The binder covered a largely helical surface of its target, an anti-sigma factor antagonist from Sphingomonadaceae. Leucine and isoleucine side chains gave this surface a nonpolar patch, with charged residues and short stretches of loop alongside. The binder was an antibody Fv, numbered here sequentially along each chain.

Target sequence: MDWTVEQRGSALVGRPVGRVDEGTWEAFGARLTEAVGTAAADGRKLIVDFSALDYMSSRGLRAITLARRAADDQGVTIVLAAPNDIMREILAISRYDKIFTVADNVEAAL

Starting design: VH: QITLKESGPTLVKPTQTLTLTCTVSGFSLTSYGVHWIRQPPGKALEWLGVILRKGDTFYNAAFMSRLTITKDNSKNQVVLTMNNMDPVDTATYYCARFNLPEITIDYWGQGTLVTVSS VL: DIQMTQSPSSLSASVGDRVTITCKASQDINDVVAWYQQKPGKAPKLLIYDASKRFTGVPDRFSGSGYGTDFTFTISSLQPEDIATYFCQQQLGGSLTFGQGTKLEIK

Predicted starting complex, target first:
């Protein structure tokens, strides 16, 4: 799993690439927590761009939940963006569609 | 009429691999997912995993190392494989339909009791 | 994992009684709760989802409420065919967990 970060105006955009599974979920969580801190320091919201993400396990979803709590504590808004069809089903199964804003693409999340 | 039916061995020895087949009727596996859920005698239901309509799987982390769910859309079959069975795995095993529009588990099979014993 | 603590473990009531069963989640799960009925020798049947929505064909006497951690399932007027075990279930975060169940009997 690769991870990239990009500043876009008032937002920080974090982009995981590949899969978040049993081998990669801890690294994903660490990257999310770091990005929350960066967004907080800069006064930005955090957009998590799923456009290159194929899959996420239940532990990956837990990492997002923990990052949400950290973001709330630091005044950072997290938006999930550009999920593919598989990720949309995973977000629906997990009911994260009820607790996160999910945008069709990064542009809509700005 | 929507049905799901579990079939396979009712007795398995410790360390053996369990294979159960869920045969579905009245809906397409290309349109719905299927959950596997078990109920140990006198205990709560335990979720094992799900296979989605496109074939991707999502497993309970507690069972992930020894659990595989596969399917054959043309045969209307979903297969649960669970390695290294132990007496604590004795349970009634259910397959159930995942209804995507409402995000529910709406139709369940009757279940099959699997006993793990020497 | 999110634990679901269900109470009471068993309940005896008369036909026509109002019956109330509760579940408590170990953390905030919004309204992501379902309730099931399991009659003896049969598979579970979905009654309520999203804490308060009745599934298709479920009689009006069955209802649910709650948000956050505390959830209630109610049978407004108990009928003889309601003898069953009732379970709550949560699915927030991609992991499904079930309550231990409440065995309901008619006296």
């Amino acid at each position: 799993m690769d991870w990239t970060v990009e500043q876009r105006g008032s937002a920080l955009v974090g982009r995981p690439v590949g899969r978040v599974d049993e081998g990669t979920w801890e690294a994903f969580g660490a990257r999310l927590t770091e990005a929350v801190g960066t967004a907080a320091a800069d006064g930005r919201k955090l957009i998590v761009d799923f456009s290159a993400l194929d899959y996420m396990s239940s532990r990956g979803l837990r990492a997002i939940t923990l990052a949400r709590r950290a973001a709330d504590d630091q005044g950072v808004t997290i938006v999930l963006a550009a999920p593919n069809d598989i990720m949309r089903e995973i977000l629906a199964i997990s009911r994260y569609d009820k607790i996160f804003t999910v945008a069709d693409n990064v542009e809509a999340a700005l | 009429q929507i049905t799901l039916k579990e079939s396979g061995p009712t007795l398995v020895k410790p360390t053996q691999t369990l294979t159960l087949t869920c045969t579905v009727s009245g809906f397409s596996l290309t349109s719905y997912g299927v959950h596997w859920i078990r109920q140990p005698p006198g205990k709560a239901l335990e979720w094992l995993g799900v296979i989605l309509r496109k074939g991707d799987t999502f497993y309970n982390a507690a069972f992930m190392s020894r659990l595989t769910i596969t399917k054959d859309n043309s045969k209307n079959q979903v297969v649960l494989t669970m390695n290294n069975m132990d007496p604590v795995d004795t349970a009634t095993y259910y397959c159930a339909r995942f209804n995507l529009p409402e995000i529910t588990i709406d139709y369940w099979g009757q279940g099959t009791l699997v006993t793990v014993s020497s | 994992d999110i634990q679901m603590t269900q109470s009471p473990s068993s309940l005896s009531a008369s036909v026509g009684d109002r019956v109330t069963i509760t579940c408590k989640a170990s953390q905030d799960i919004n309204d992501v709760v379902a309730w099931y009925q399991q009659k003896p020798g049969k598979a579970p049947k979905l009654l309520i989802y999203d804490a308060s929505k009745r599934f298709t064909g479920v009689p009006d006497r069955f209802s649910g409420s709650g948000y956050g951690t505390d959830f209630t399932f109610t049978i407004s007027s108990l009928q003889p065919e309601d003898i069953a075990t009732y379970f709550c279930q949560q699915q927030l975060g991609g992991s499904l967990t079930f309550g231990q169940g409440t065995k309901l009997e008619i006296k």

Binder residues are marked heavy or light, and all others belong to the target. At the start, CDR-H2 lay against Y55, S57, S58, L61 and the helix from D85 to I93, while CDR-H3 and the light chain gathered around R95. Each mutant was made from the running best and compared with it. All structures and binding outcomes were predicted by computer, and none was measured.

## Heavy K54H/light D50Q

Of the starting design and the heavy K54H/light D50Q mutant, the better predicted binder was the starting design. Heavy K54 had formed a salt bridge with D85, whereas the histidine rested against I86. Light D50 had paired with R95 and K98, whereas the neutral glutamine merely lay against K98. Lost charge pairing probably explained the decline, though the cost could not be divided between the mutations.

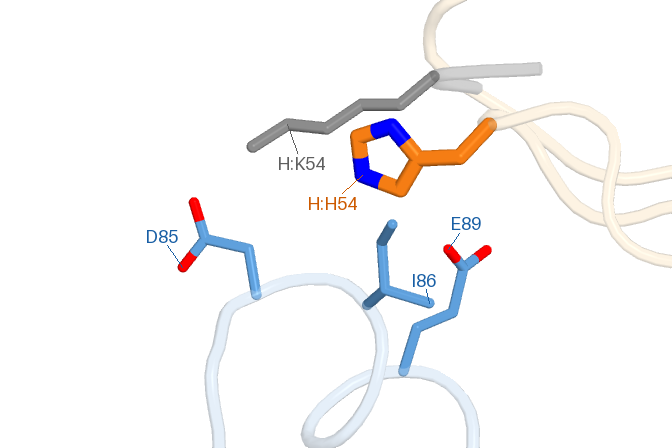
Heavy K54H near D85, I86 and E89, with the old side chain gray, the new one orange and target residues blue. In every panel, a dashed line is a polar contact in that particular model; only those that persist from model to model count as bonds in the text.

## Heavy K54G/D56E

Heavy K54G/D56E was predicted to be roughly neutral for binding. Glycine gave up the salt bridge to D85 and only grazed E89, while the longer acid at heavy 56 kept the contact with I86 and reached Y55. Either the bridge was worth little or the added contact made up for it. The starting design was retained.

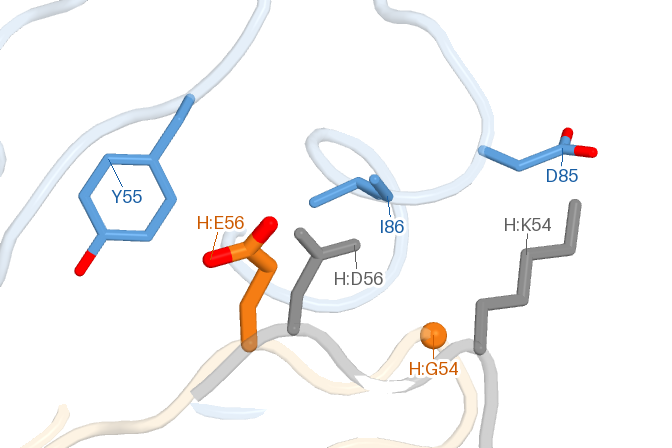
Heavy K54G/D56E with target residues Y55, D85 and I86.

## Light Q91I/L92T

The light Q91I/L92T mutant fell far short of the running best in predicted binding. Light Q91 had lain against R95, and light L92 against R95, Y96 and I99. The mutant could not be placed on the target with confidence, so its contacts offered no explanation. Adjacent β-branched side chains may have suited CDR-L3 poorly.

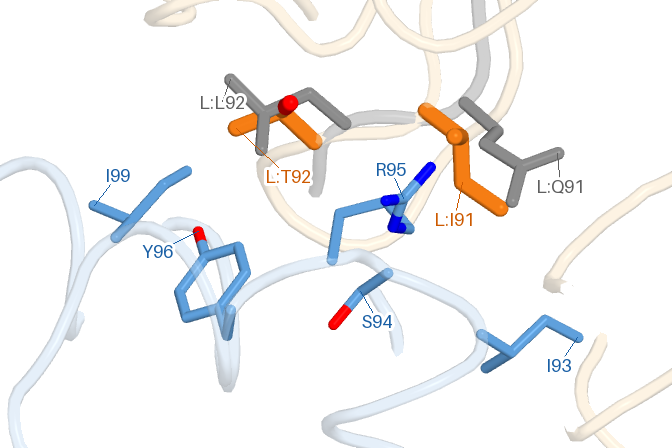
Light Q91I/L92T with target residues I93, S94, R95, Y96 and I99.

## Heavy D56V/light S95T

Heavy D56V/light S95T was expected to improve binding, and it became the running best. Heavy D56 had held a carboxylate against the nonpolar I86, while the valine met Y55 and I90, neighbours well suited to a hydrocarbon side chain. Heavy R53 also gained a backbone hydrogen bond to E89. Light 95 made no lasting contact as serine or threonine, so the valine was the likelier cause, although this mutant did not isolate it.

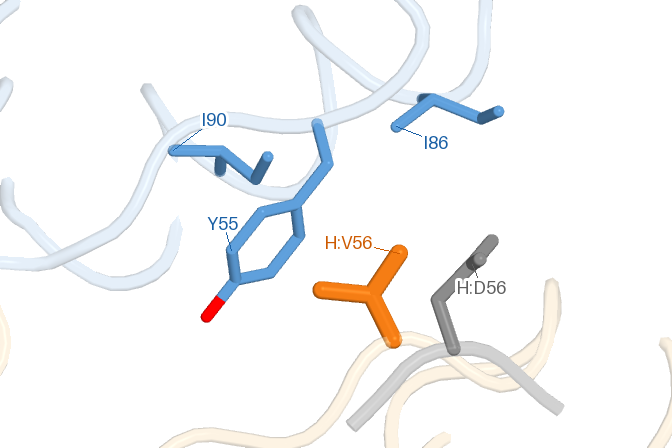
Heavy D56V with target residues Y55, I86 and I90.

## Light D50I

Against the running best, light D50I was predicted to give a far poorer binder. The aspartate had formed salt bridges with R95 and K98, but isoleucine only brushed R95. Nearby, light D31 and light V32 lost their hold on K98, and light Q91 its contact with R95. The acid appeared to anchor this part of the light chain to the basic patch of the target.

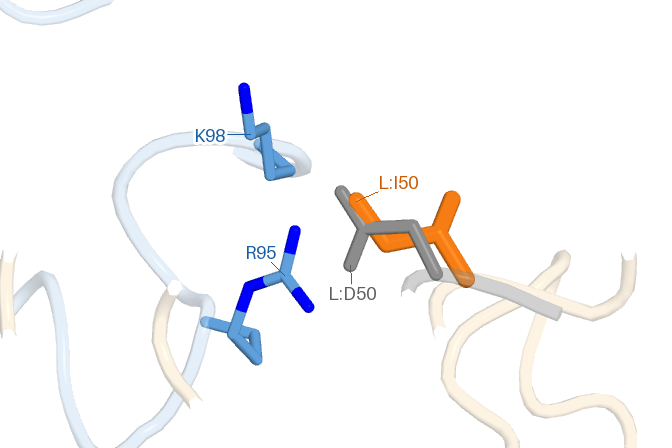
Light D50I with target residues R95 and K98.

## Heavy L52M/light D50K

Heavy L52M/light D50K was computed to be strongly unfavorable for binding. Heavy L52 had rested on E89, and light D50 had paired with R95 and K98; no reliable arrangement emerged for the mutant. A lysine facing those basic residues would plausibly be repelled, in keeping with light D50I, but the part played by the methionine remained unknown.

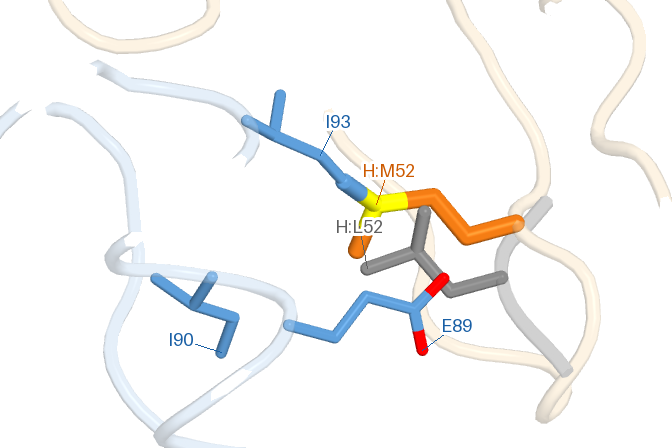
Heavy L52M with target residues E89, I90 and I93.

## Heavy R53E/light G93S

Between the running best and heavy R53E/light G93S, the prediction favored the running best by a wide margin. Heavy R53 had held E89 through a salt bridge and a backbone hydrogen bond. Glutamate lost these and set its own negative charge beside E89. Serine at light 93 preserved the main-chain hydrogen bond with S94, so the charge reversal was the more evident liability, though the serine may have added to it.

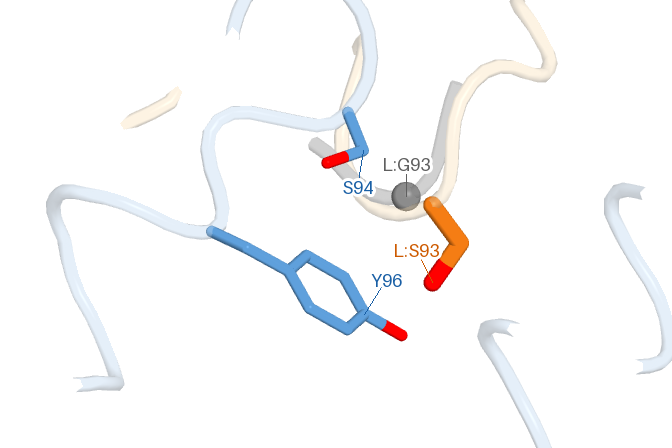
Light G93S with target residues S94 and Y96.

## Heavy L52Y/light G94F

Heavy L52Y/light G94F was predicted to be detrimental to binding. Light G94 had scarcely reached I93 and S94, whereas phenylalanine spread over these residues and S58, L61 and I90. Heavy 52 moved from E89 to I93. Meanwhile heavy R53 lost its backbone hydrogen bond to E89, heavy K54 its contact with I86, and heavy V56 its contact with I90. One or both rings may have won their new contacts by displacing CDR-H2.

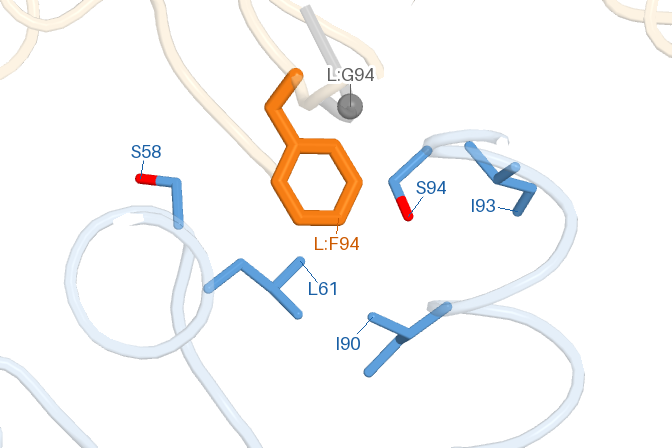
Light G94F with target residues S58, L61, I90, I93 and S94.

## Light V32D

As modelled, light V32D underperformed the running best. Valine had lain against R95 and K98, while aspartate formed a salt bridge with R95 and let go of K98. Arginine and lysine have long aliphatic stems that can favor a nonpolar partner. The new bridge perhaps failed to repay the cost of stripping water from another acid in a region already served by light D31 and light D50.

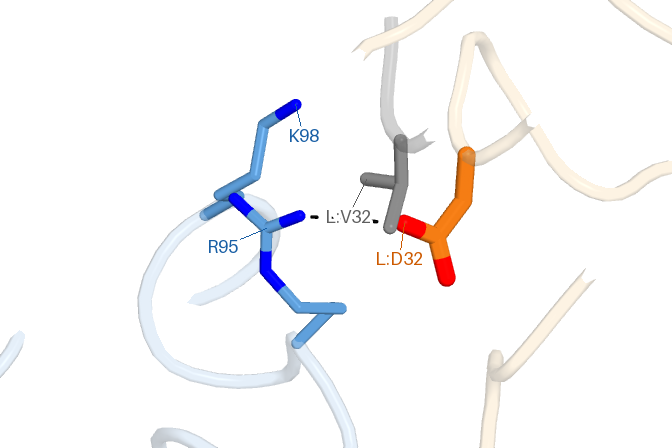
Light V32D with target residues R95 and K98.

## Heavy F58L

Heavy F58L was expected to improve binding greatly. Phenylalanine had touched S57, S58, L61, I90 and I93, and leucine kept S57, L61 and I90. Its neighbours took up the rest: heavy Y59 gained a backbone hydrogen bond to S58 and heavy V50 reached I93, while heavy V56 added I86. The smaller side chain, still nonpolar, apparently let CDR-H2 settle more closely on the target. The mutation joined heavy D56V/light S95T in the running best.

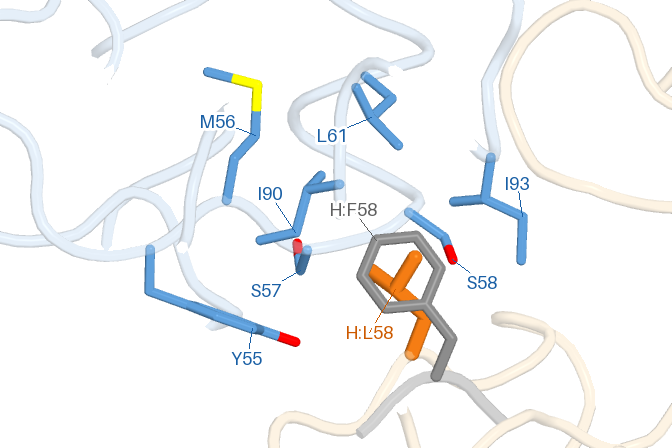
Heavy F58L with target residues including S57, S58, L61, I90 and I93.

## Heavy V56D/I103L

Heavy V56D/I103L was predicted to make a poorer binder than the new running best. The restored aspartate touched I86 but lost the valine's contacts with Y55 and I90. Leucine at heavy 103 met A92 and R95, as isoleucine had. The contacts therefore pointed to the return of a charge to a nonpolar site.

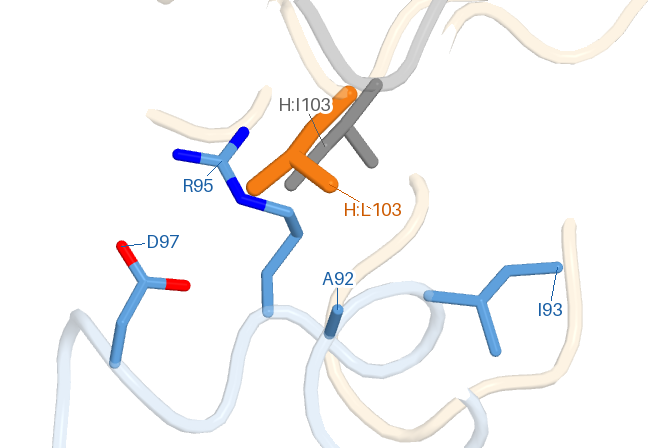
Heavy I103L with target residues A92, I93, R95 and D97.

## Heavy T57V/I103L

Heavy T57V/I103L was computed to be about neutral for binding and was not carried forward. Heavy 57 bonded to Y55 through its backbone, which valine could do as well as threonine, and heavy 103 again stayed against A92 and R95. Each substitution roughly preserved side-chain size, which probably explained the tolerance.

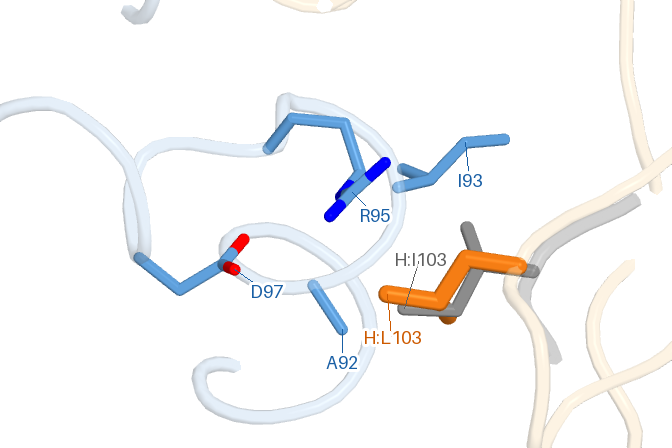
Heavy I103L beside A92, I93, R95 and D97 of the target.

## Heavy L58E

Of the running best and heavy L58E, the running best was by far the stronger predicted binder. Glutamate abandoned L61 and I90 and only skimmed M56, S57 and S58. The backbone hydrogen bonds from heavy T57 to Y55 and from heavy Y59 to S58 disappeared, as did the contact of heavy A61 with R59. A carboxylate is costly to bury, and its exclusion from the nonpolar patch seemed to loosen the adjoining backbone.

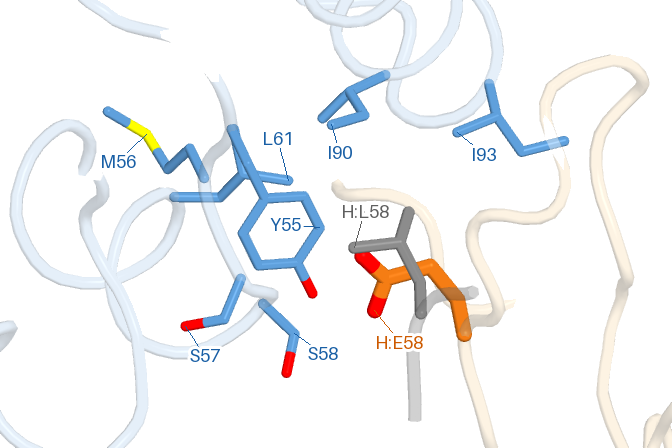
Heavy L58E with target residues including M56, S57, S58, L61 and I90.

## Heavy I103L

Heavy I103L alone was predicted to be essentially neutral, and the running best stood. Either isomer lay against A92 and R95. Light D50 regained a salt bridge with K98 and light Q91 a contact with R95, without evident benefit. This result implicated the aspartate in the decline of heavy V56D/I103L.

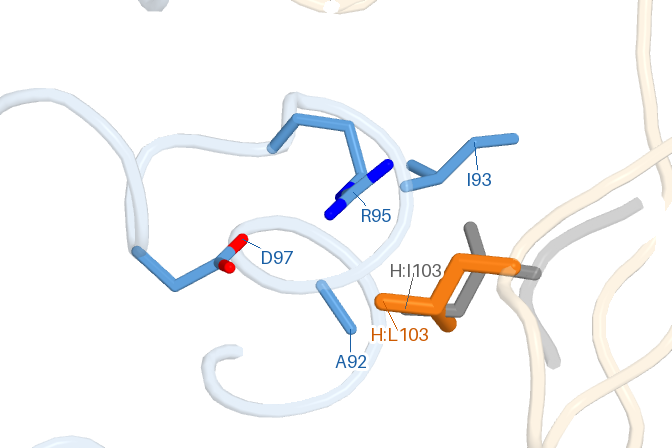
Heavy I103L with A92, I93, R95 and D97 on the target.

## Heavy T57V

In predicted binding, heavy T57V performed much like the running best, which was kept. The backbone hydrogen bond to Y55 survived, and new contacts of heavy L52 with I90 and heavy K54 with D85 made no clear difference. The threonine hydroxyl appeared dispensable.

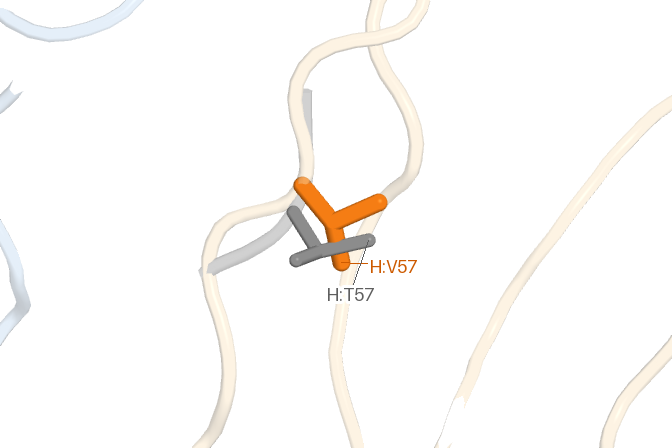
Heavy T57V, with no target residue near enough to be drawn.

## Light G93H

Light G93H was expected to weaken binding. Histidine retained the main-chain hydrogen bond with S94, added a hydrogen bond to T65 and lay against T65 and Y96, while light N30 lost touch with K98. These contacts did not readily explain the decline. Glycine may have allowed a loop conformation that was strained by a side chain.

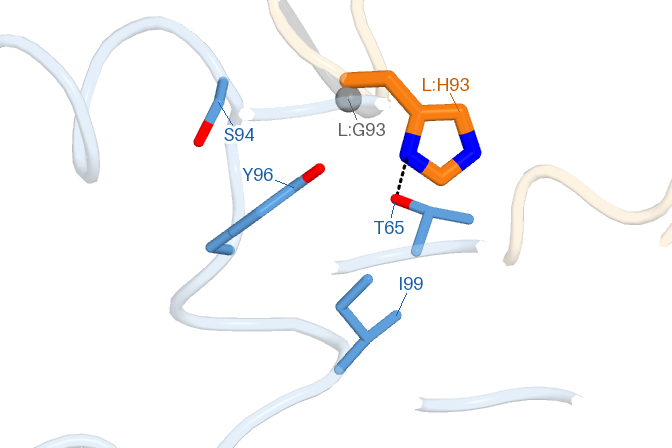
Light G93H with target residues T65, S94, Y96 and I99.

## Heavy L58N

Against the running best, heavy L58N was predicted to leave a much poorer binder. Asparagine lost the leucine's contacts with S57, L61 and I90 and made only a glancing approach to S58. Heavy Y59 lost its backbone hydrogen bond to S58, and heavy A61 parted from R59. Because asparagine is uncharged and close to leucine in shape, polarity alone seemed enough to disrupt this site.

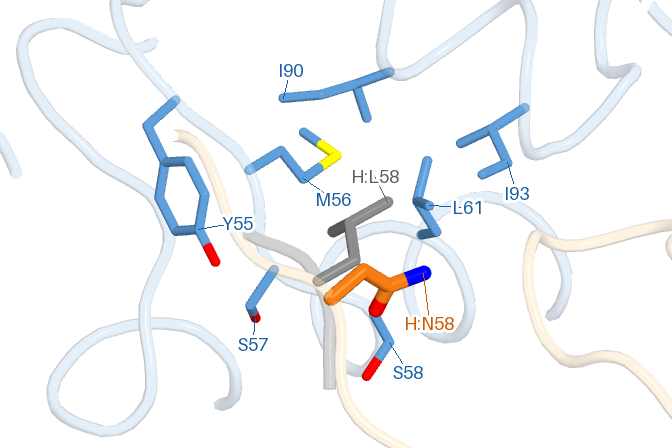
Heavy L58N with target residues including S57, S58, L61 and I90.

## Heavy L58Y/light V32I

Heavy L58Y/light V32I was computed to be highly unfavorable for binding. Tyrosine hydrogen-bonded to the backbone of M56 and touched S58 and I90, but left S57 and L61. The backbone hydrogen bonds of heavy T57 and heavy Y59 were lost, along with the contact of heavy V50 with I93. Isoleucine at light 32 kept the valine's partners, R95 and K98, so the bulk and hydroxyl of tyrosine were the more probable cause.

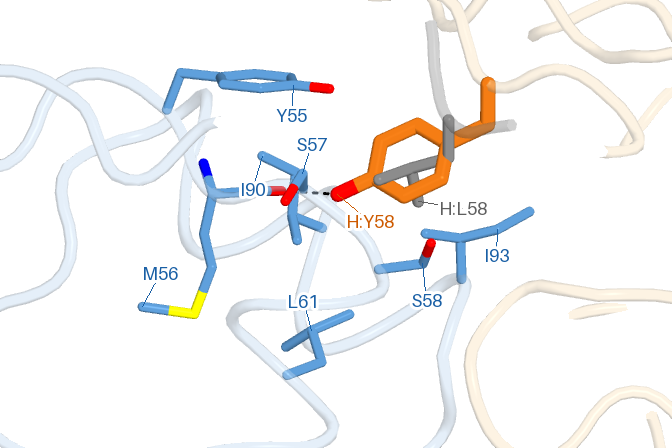
Heavy L58Y with target residues including Y55, M56, S58, L61 and I90.

## The final design and its interface

The best design overall carried heavy D56V/F58L and light S95T. It was predicted to bind far better than the starting design, and its interface was modelled with confidence.

Final design: VH: QITLKESGPTLVKPTQTLTLTCTVSGFSLTSYGVHWIRQPPGKALEWLGVILRKGVTLYNAAFMSRLTITKDNSKNQVVLTMNNMDPVDTATYYCARFNLPEITIDYWGQGTLVTVSS VL: DIQMTQSPSSLSASVGDRVTITCKASQDINDVVAWYQQKPGKAPKLLIYDASKRFTGVPDRFSGSGYGTDFTFTISSLQPEDIATYFCQQQLGGTLTFGQGTKLEIK

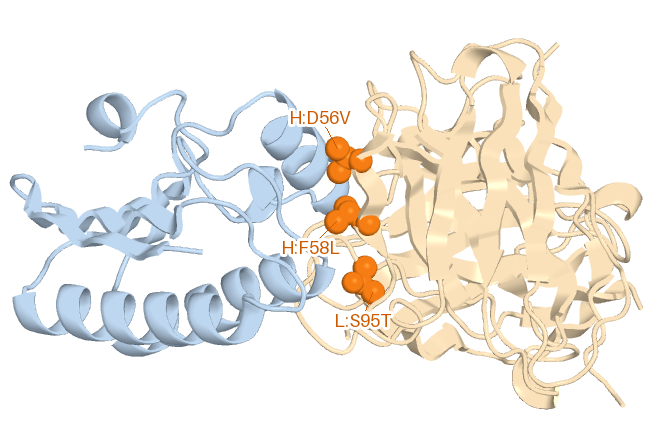
The final complex, with the target pale blue, the binder pale orange and the side chains that differ from the start as orange spheres.

Over the patch formed by Y55, L61, I86 and I90, the predictions favored aliphatic side chains of modest size: valine at heavy 56 and, above all, leucine at heavy 58. These appeared to cover the patch while leaving room for the backbone hydrogen bonds of heavy 57 and heavy 59. Conservative substitutions were tolerated at heavy 57 and heavy 103.

Around the patch, the predictions favored complementary charge at particular positions, most clearly an acid at light 50 facing R95 and K98, and probably arginine at heavy 53 facing E89. They also favored keeping a nonpolar residue at light 32, glycine at light 93, and the glutamine and leucine at light 91 and 92, which were tested only together.

The changes to avoid, by the same predictions, were polar or aromatic residues at heavy 58, aspartate at heavy 56 or light 32, like charges opposite E89 or the basic patch, and large rings added together at heavy 52 and light 94. A new contact was a poor guide on its own, and the favored side chains were those that matched the local chemistry while letting their neighbours stay seated on the target.